Nanobody variants against an IreB family regulatory phosphoprotein

The target is an IreB family regulatory phosphoprotein from Oscillospiraceae: MRIMENENRANLLRVHEALQEKGYNPIGQIVGYLLTEDPTYITNHLGARKLIRKIDRYHLLEDIVACYFNGHEK

The starting nanobody, numbered sequentially along its chain, is: QVQLVESGGGLVQAGGSLRLSCAVSGRTSGISWLGWFRQAPGKEREFVATISSIDGSTLYADSVKGRFTISRDTAKNMVFLQMNSLKIEDTALYYCAVLGPFSKGPLTSIGAYAYWGQGTQVTVSS

This is the structural model for those sequences.
Amino acid sequence: MRIMENENRANLLRVHEALQEKGYNPIGQIVGYLLTEDPTYITNHLGARKLIRKIDRYHLLEDIVACYFNGHEK
Amino acid sequence: QVQLVESGGGLVQAGGSLRLSCAVSGRTSGISWLGWFRQAPGKEREFVATISSIDGSTLYADSVKGRFTISRDTAKNMVFLQMNSLKIEDTALYYCAVLGPFSKGPLTSIGAYAYWGQGTQVTVSS
Repeated sequence: MRIMENENRANLLRVHEALQEKGYNPIGQIVGYLLTEDPTYITNHLGARKLIRKIDRYHLLEDIVACYFNGHEK
Repeated sequence: QVQLVESGGGLVQAGGSLRLSCAVSGRTSGISWLGWFRQAPGKEREFVATISSIDGSTLYADSVKGRFTISRDTAKNMVFLQMNSLKIEDTALYYCAVLGPFSKGPLTSIGAYAYWGQGTQVTVSS
């Protein structure tokens, strides 16, 4: 795993944790942010809104699409 | 469209138990969380419990923790609410609900849920 990919993953895991602690559906909120760029999908708790802004959205989406075609989905 | 049909309500003495069921039908792909809410006469509808259809994670209202258990049968698209040690204040119309797409609200928020059943009445007597 490349250093940039590790950084995106670490930030997303922290965002997921913050959303879960505040009682949200973490995956739904992250998807909502990725689709709209509306930061109100992401809680301020634990600095998660700042962390999500550090995500390289283009490369994250590219990785997700590539993962889909490589058979990692169920 | 998603359709929700609750069943299992009824009259029960305080300290007793009931099991509610919710049958989910229609376009069920993409359903992520299913929950139970309740509304007592003259009060606002309030969150009871919710469960993830993906990994089985649960969240409960403080007032029901330890007494109520939410569960699901993924193969049959059913959700259950086992209610034990029932109290008079548990008397309410109980609704099953499905989390809406792109909701910004928390899982405990009524506004986060887009599809609702008609409800099943639970009445707890002394």

All structures are models, and every gain, loss or preservation of binding is computed rather than measured.

1. G105L, in CDR3 of the nanobody, is expected to enhance affinity. Glycine only grazes target Y24, and leucine does no more, so the contacts do not explain the gain. One possibility is that replacing a flexible glycine helps the loop hold its bound shape. This variant becomes the running best.

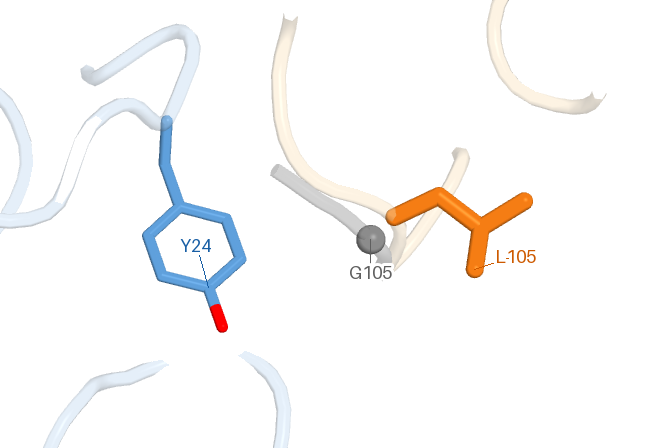
G105L beside target Y24, with the old side chain in gray, the new one in orange and target residues in blue. Only one of the repeated predictions is pictured each time, with dashes for its possible hydrogen bonds; the discussion ignores those that don't recur across predictions.

2. L107E, also in CDR3, is predicted to be severely damaging. L107 makes a backbone-to-backbone hydrogen bond with target G23 and lies against G23, Y24 and N25, all in one target loop. With glutamate, no reliable bound arrangement emerges. A carboxylate is costly to strip of water and probably cannot stand in for this nonpolar packing. Leucine stays.

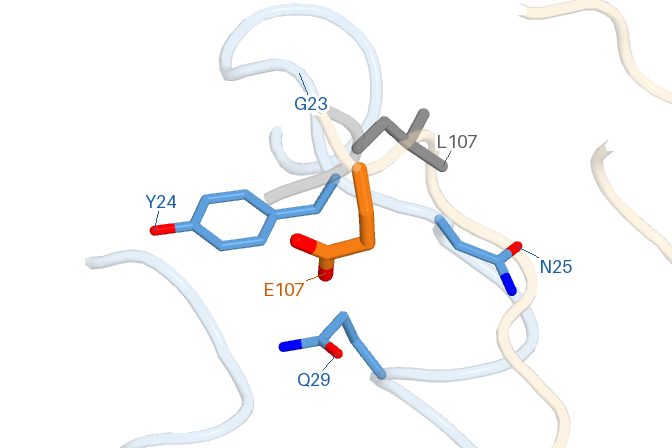
L107E laid onto the earlier design's pose, with target G23, Y24, N25 and Q29.

3. With K104H in CDR3, computed binding goes down. The lysine forms a salt bridge with target D38, hydrogen bonds to T40 and rests against Y41, whereas the histidine variant cannot be placed on the target with confidence. Histidine is shorter and mostly neutral, so it likely supplies neither the reach nor the charge needed. K104 is kept.

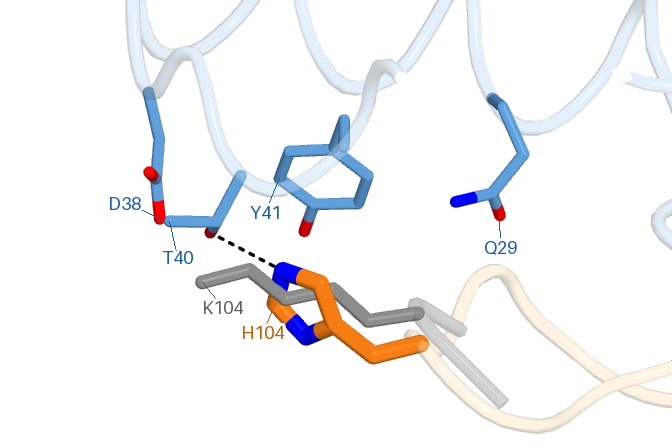
K104H with target Q29, D38, T40 and Y41.

4. F102I, in CDR3, is predicted to stabilize the complex. Phenylalanine leans on target L35, while isoleucine sits instead against G28 and V31 in a target helix. A glycine leaves a shallow hollow on a helix surface, and the compact, branched side chain plausibly fits there better than a flat ring. The running best now carries F102I/G105L.

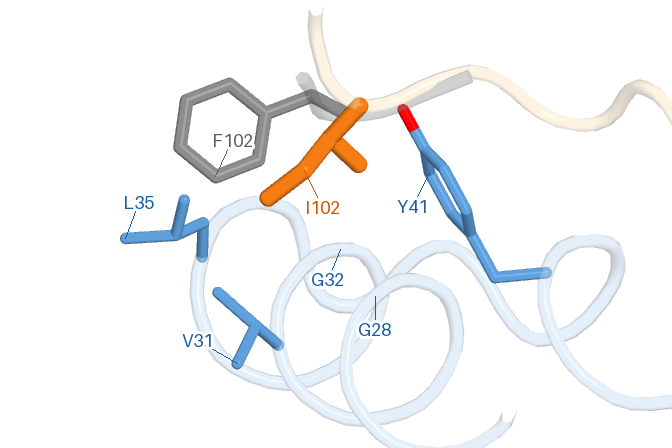
F102I with target G28, V31, G32, L35 and Y41.

5. The predicted effect of I102L is negative. Leucine gives up the contacts with target G28 and V31 and meets G32, farther along the helix. The two side chains have the same size and similar hydrophobicity, which suggests that shape matters here, and in particular isoleucine's branch close to the backbone. I102 remains.

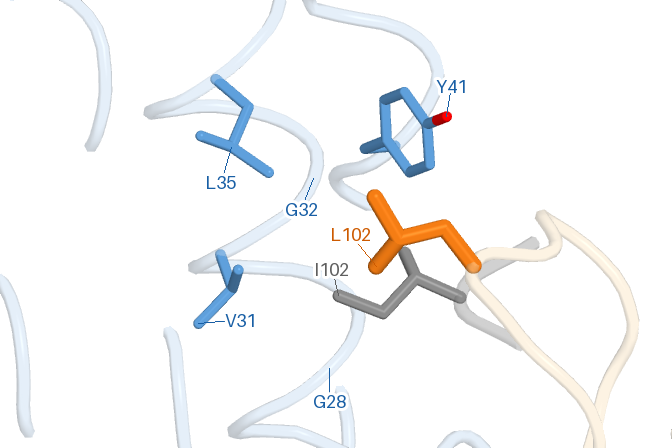
I102L with target G28, V31, G32, L35 and Y41.

6. W33Y/I102L/L105I is expected to reduce affinity. In CDR1, Y33 still lies against target N25 but lacks the hydrogen bond that tryptophan makes to it, and nanobody L99 loses its contact with N25 too. L102 touches target G28, G32 and Y41 but again misses V31. L105 brushes target Y24 and Q29 in the running best, while I105 brushes only Y24. Since I102L is unfavorable alone, the cost of the other replacements is unclear. None is retained.

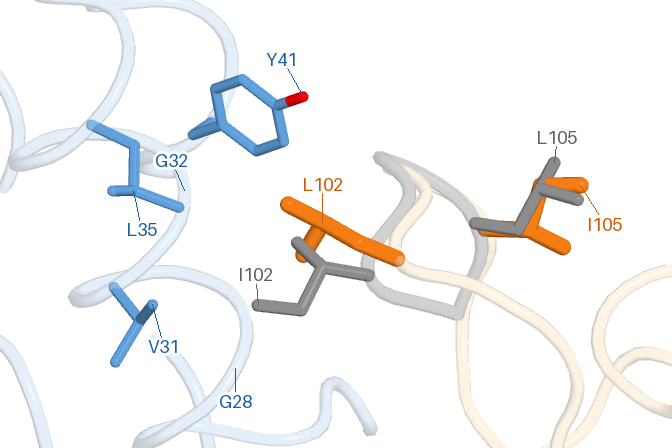
I102L and L105I, with target G28, V31, G32, L35 and Y41.

7. L99F/S103G/L105I, all within CDR3, is predicted to destabilize the complex strongly. In the running best, L99 rests on target N25, S103 lightly touches Q29 and Y41, and L105 skims Y24 and Q29. The variant yields no dependable model of the complex. A ring at 99 might crowd N25, or glycine at 103 might loosen the loop, but these effects cannot be separated. The running best is unchanged.

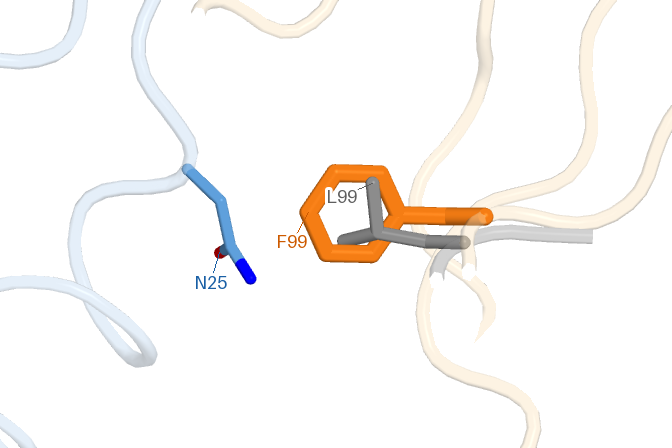
L99F beside target N25.

8. L105V lowers computed binding. Valine keeps the faint contact with target Y24 but no longer reaches Q29, much like isoleucine at this position. So small a difference is a thin explanation, and branching next to the backbone may also suit this part of the loop less well. L105 is kept.

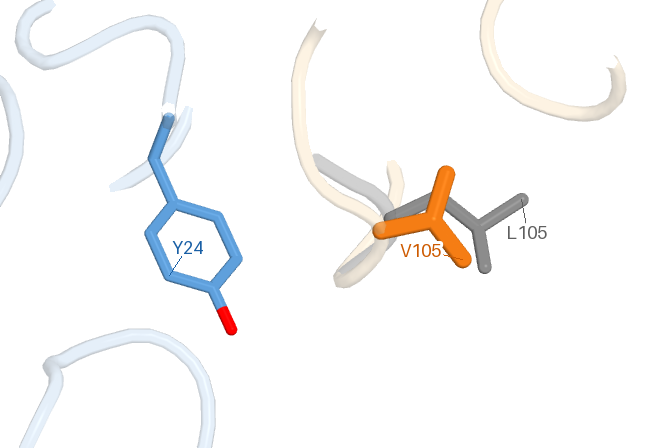
L105V beside target Y24.

9. L99A/I102F/L105G is expected to reduce affinity sharply, and its placement on the target is uncertain. It undoes both accepted replacements, leaving the starting nanobody with only L99A added. Those reversals presumably account for part of the loss. The starting design does have a defined interface, however, which suggests that alanine at 99 is too short to provide the support leucine gives target N25. The variant is dropped.

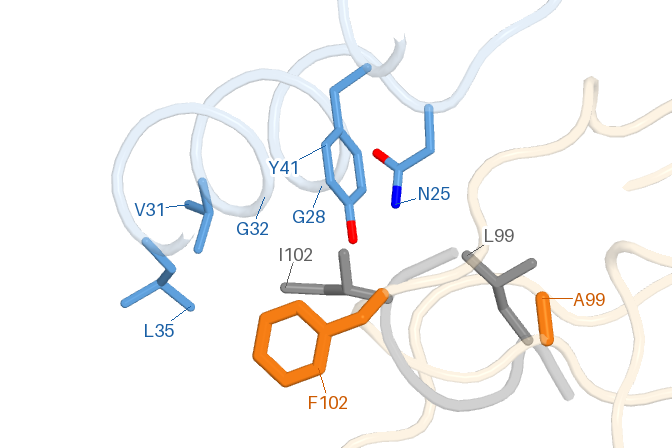
I102F and L99A, with target N25, G28, V31, G32, L35 and Y41.

10. For S53R/I102F/K104P, the predicted effect is strongly negative. S53, in CDR2, has no persistent contact with the target, and the variant has no trustworthy binding geometry. Proline cannot reproduce the lysine's bonds to target D38 and T40, and it also constrains the CDR3 backbone. That makes K104P a likely cause, although the less favorable phenylalanine returns at 102 and the arginine's effect is unknown. None of these is carried forward.

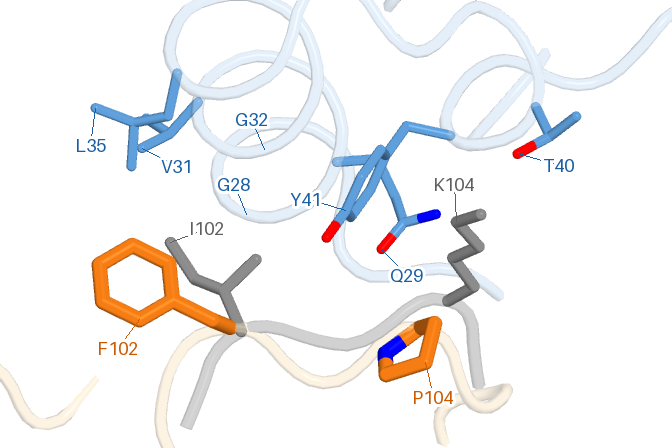
I102F and K104P, with target G28, Q29, V31, G32, L35, T40 and Y41.

11. With L59I/I102W/P106T, computed binding falls steeply. In CDR2, isoleucine loses the contact that L59 makes with target G23. W102 spreads over target G28, G32, L35, T36 and Y41 but leaves V31. T106 touches target G23 as well as proline's partner Y24, though it lacks the ring that stiffens the loop. Any of these could be responsible, and the broader coverage is not enough to make the combination favorable. The running best stands.

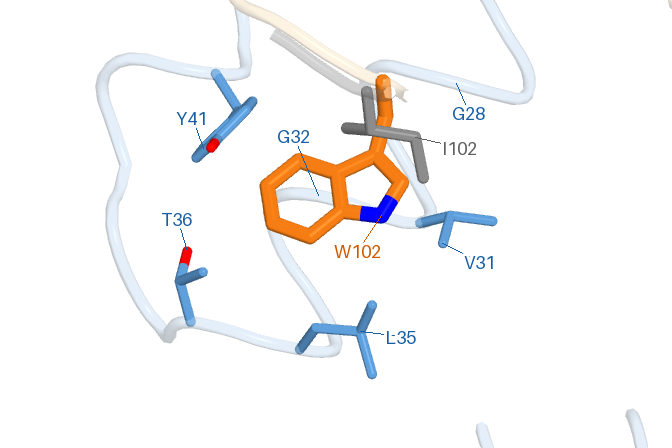
I102W with target G28, V31, G32, L35, T36 and Y41.

12. K104Y is predicted to be highly damaging. Tyrosine hydrogen bonds to target D38 and lies against D38, T40 and Y41, and nanobody I102 gains a contact with Y41. The site is thus still occupied, but the salt bridge and the hydrogen bond to T40 are gone. Together with K104H, this suggests that the site needs lysine's charged amine, for which a neutral donor and extra packing do not compensate. Lysine stays.

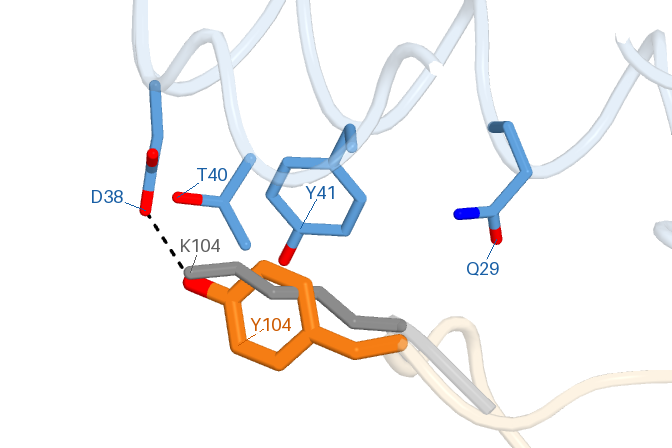
K104Y with target Q29, D38, T40 and Y41.

13. L107I is expected to cause a large drop in affinity. The backbone hydrogen bond to target G23 survives, as do the contacts with Y24 and N25, and nanobody I102 picks up Y41. What disappears is the packing against G23. The penalty is greater than this modest change would suggest, and may mean that the target loop closely fits leucine's forked tip. L107 is retained.

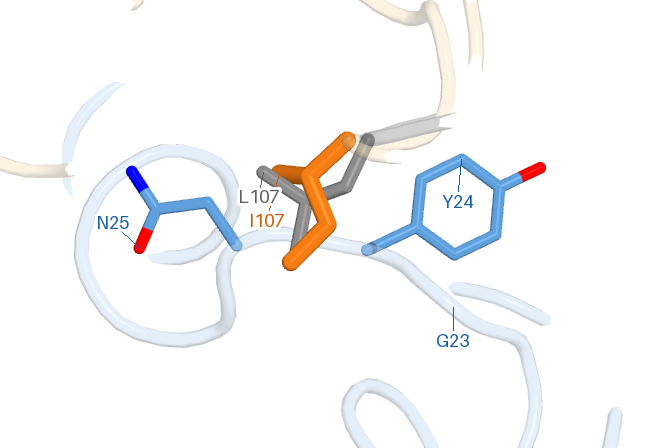
L107I with target G23, Y24 and N25.

14. L107T is predicted to destabilize the complex greatly, and no convincing bound pose is found. Threonine branches near the backbone, as isoleucine does, and is also smaller and polar, so it probably cannot cover target G23, Y24 and N25 as leucine does. Charged, polar and isomeric substitutes all fare poorly here, and leucine is again kept.

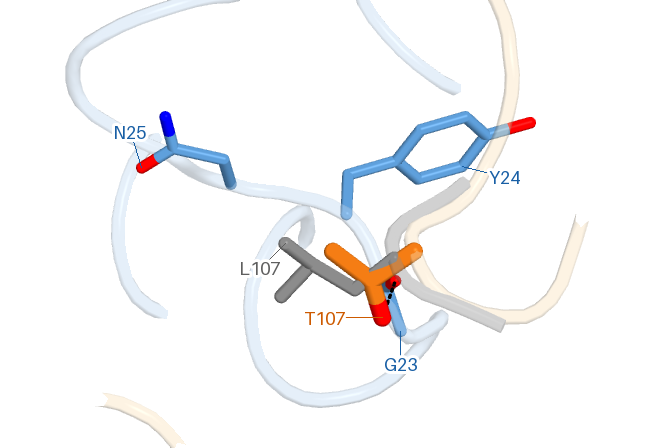
L107T with target G23, Y24 and N25.

15. The predicted effect of G30I/I102F/I110T is markedly negative. Neither position 30 in CDR1 nor position 110 in CDR3 makes lasting contact with the target, before or after. F102 meets target G32 and L35 in place of G28 and V31, forfeiting the fit seen with isoleucine. That reversal likely contributes, but indirect effects of the other replacements on the loops cannot be excluded. The variant is set aside.

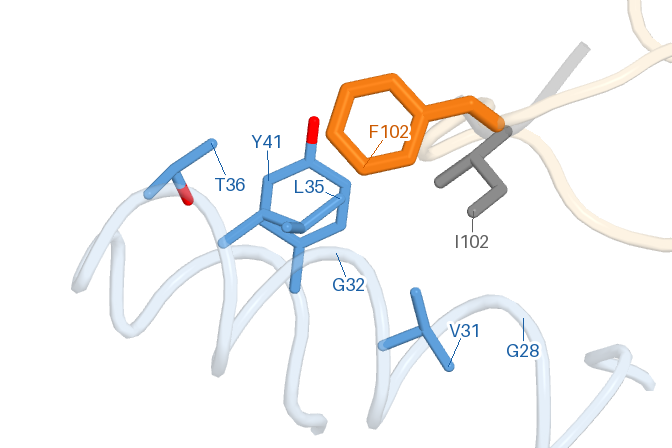
I102F with target G28, V31, G32, L35, T36 and Y41.

16. G30I/S53W/L99E is predicted to be advantageous. E99 keeps leucine's packing against target N25 and adds a hydrogen bond, a natural pairing of a carboxylate with an asparagine amide. I30 and W53 form no stable contacts with the target themselves. Neighboring I31 in CDR1, however, gains a backbone hydrogen bond to target N25 and a contact with I27, perhaps because the loop has shifted. No variant isolates these replacements, so the credit belongs to the set, which enters the running best.

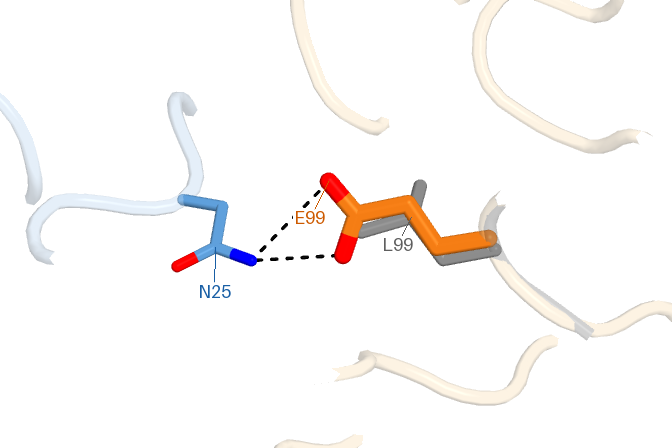
L99E beside target N25.

The best design overall is variant 16, which carries G30I/S53W/L99E/F102I/G105L. Its predicted binding is far better than that of the starting nanobody, and the modelled interface is of moderate confidence.

Its sequence is: QVQLVESGGGLVQAGGSLRLSCAVSGRTSIISWLGWFRQAPGKEREFVATISWIDGSTLYADSVKGRFTISRDTAKNMVFLQMNSLKIEDTALYYCAVEGPISKLPLTSIGAYAYWGQGTQVTVSS

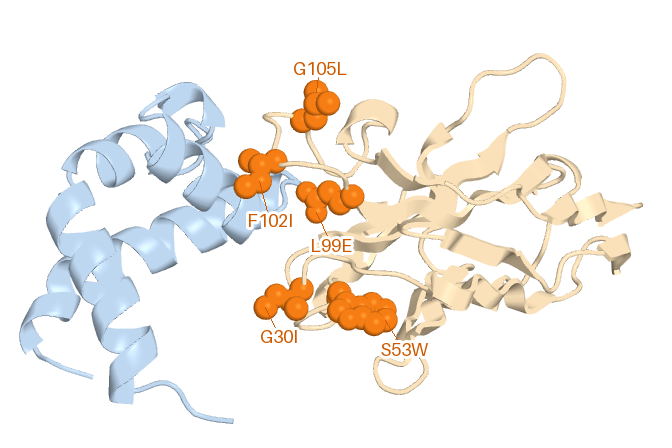
The whole final complex, with the target in pale blue, the nanobody in pale orange and side chains that differ from the start as orange spheres.

The predictions favor a binder that grips the target's G23, Y24 and N25 loop closely. Nanobody position 107 is central and calls for leucine, which lies along the loop while its backbone bonds to G23. L59 and P106 add nonpolar contacts with target G23 and Y24. Target N25 is surrounded by nanobody W33, now through packing alone, and by hydrogen bonds from E99 and the I31 backbone. Position 99 appears to need a side chain long enough to reach N25, and glutamate is favored there in the company of I30 and W53.

Beyond that loop, the models prefer isoleucine at nanobody position 102, seated on target G28 and V31, and lysine at 104, pairing with target D38 and engaging T40 and Y41. Leucine is preferred to glycine or valine at 105, despite its slight contact. The predictions argue against glutamate, threonine or isoleucine at 107, against losing the positive charge at 104, and against leucine or aromatic rings at 102, although tryptophan appears there only in combination. On this target, exact side-chain shape and a well-placed charge seem to matter more to computed binding than covering extra surface.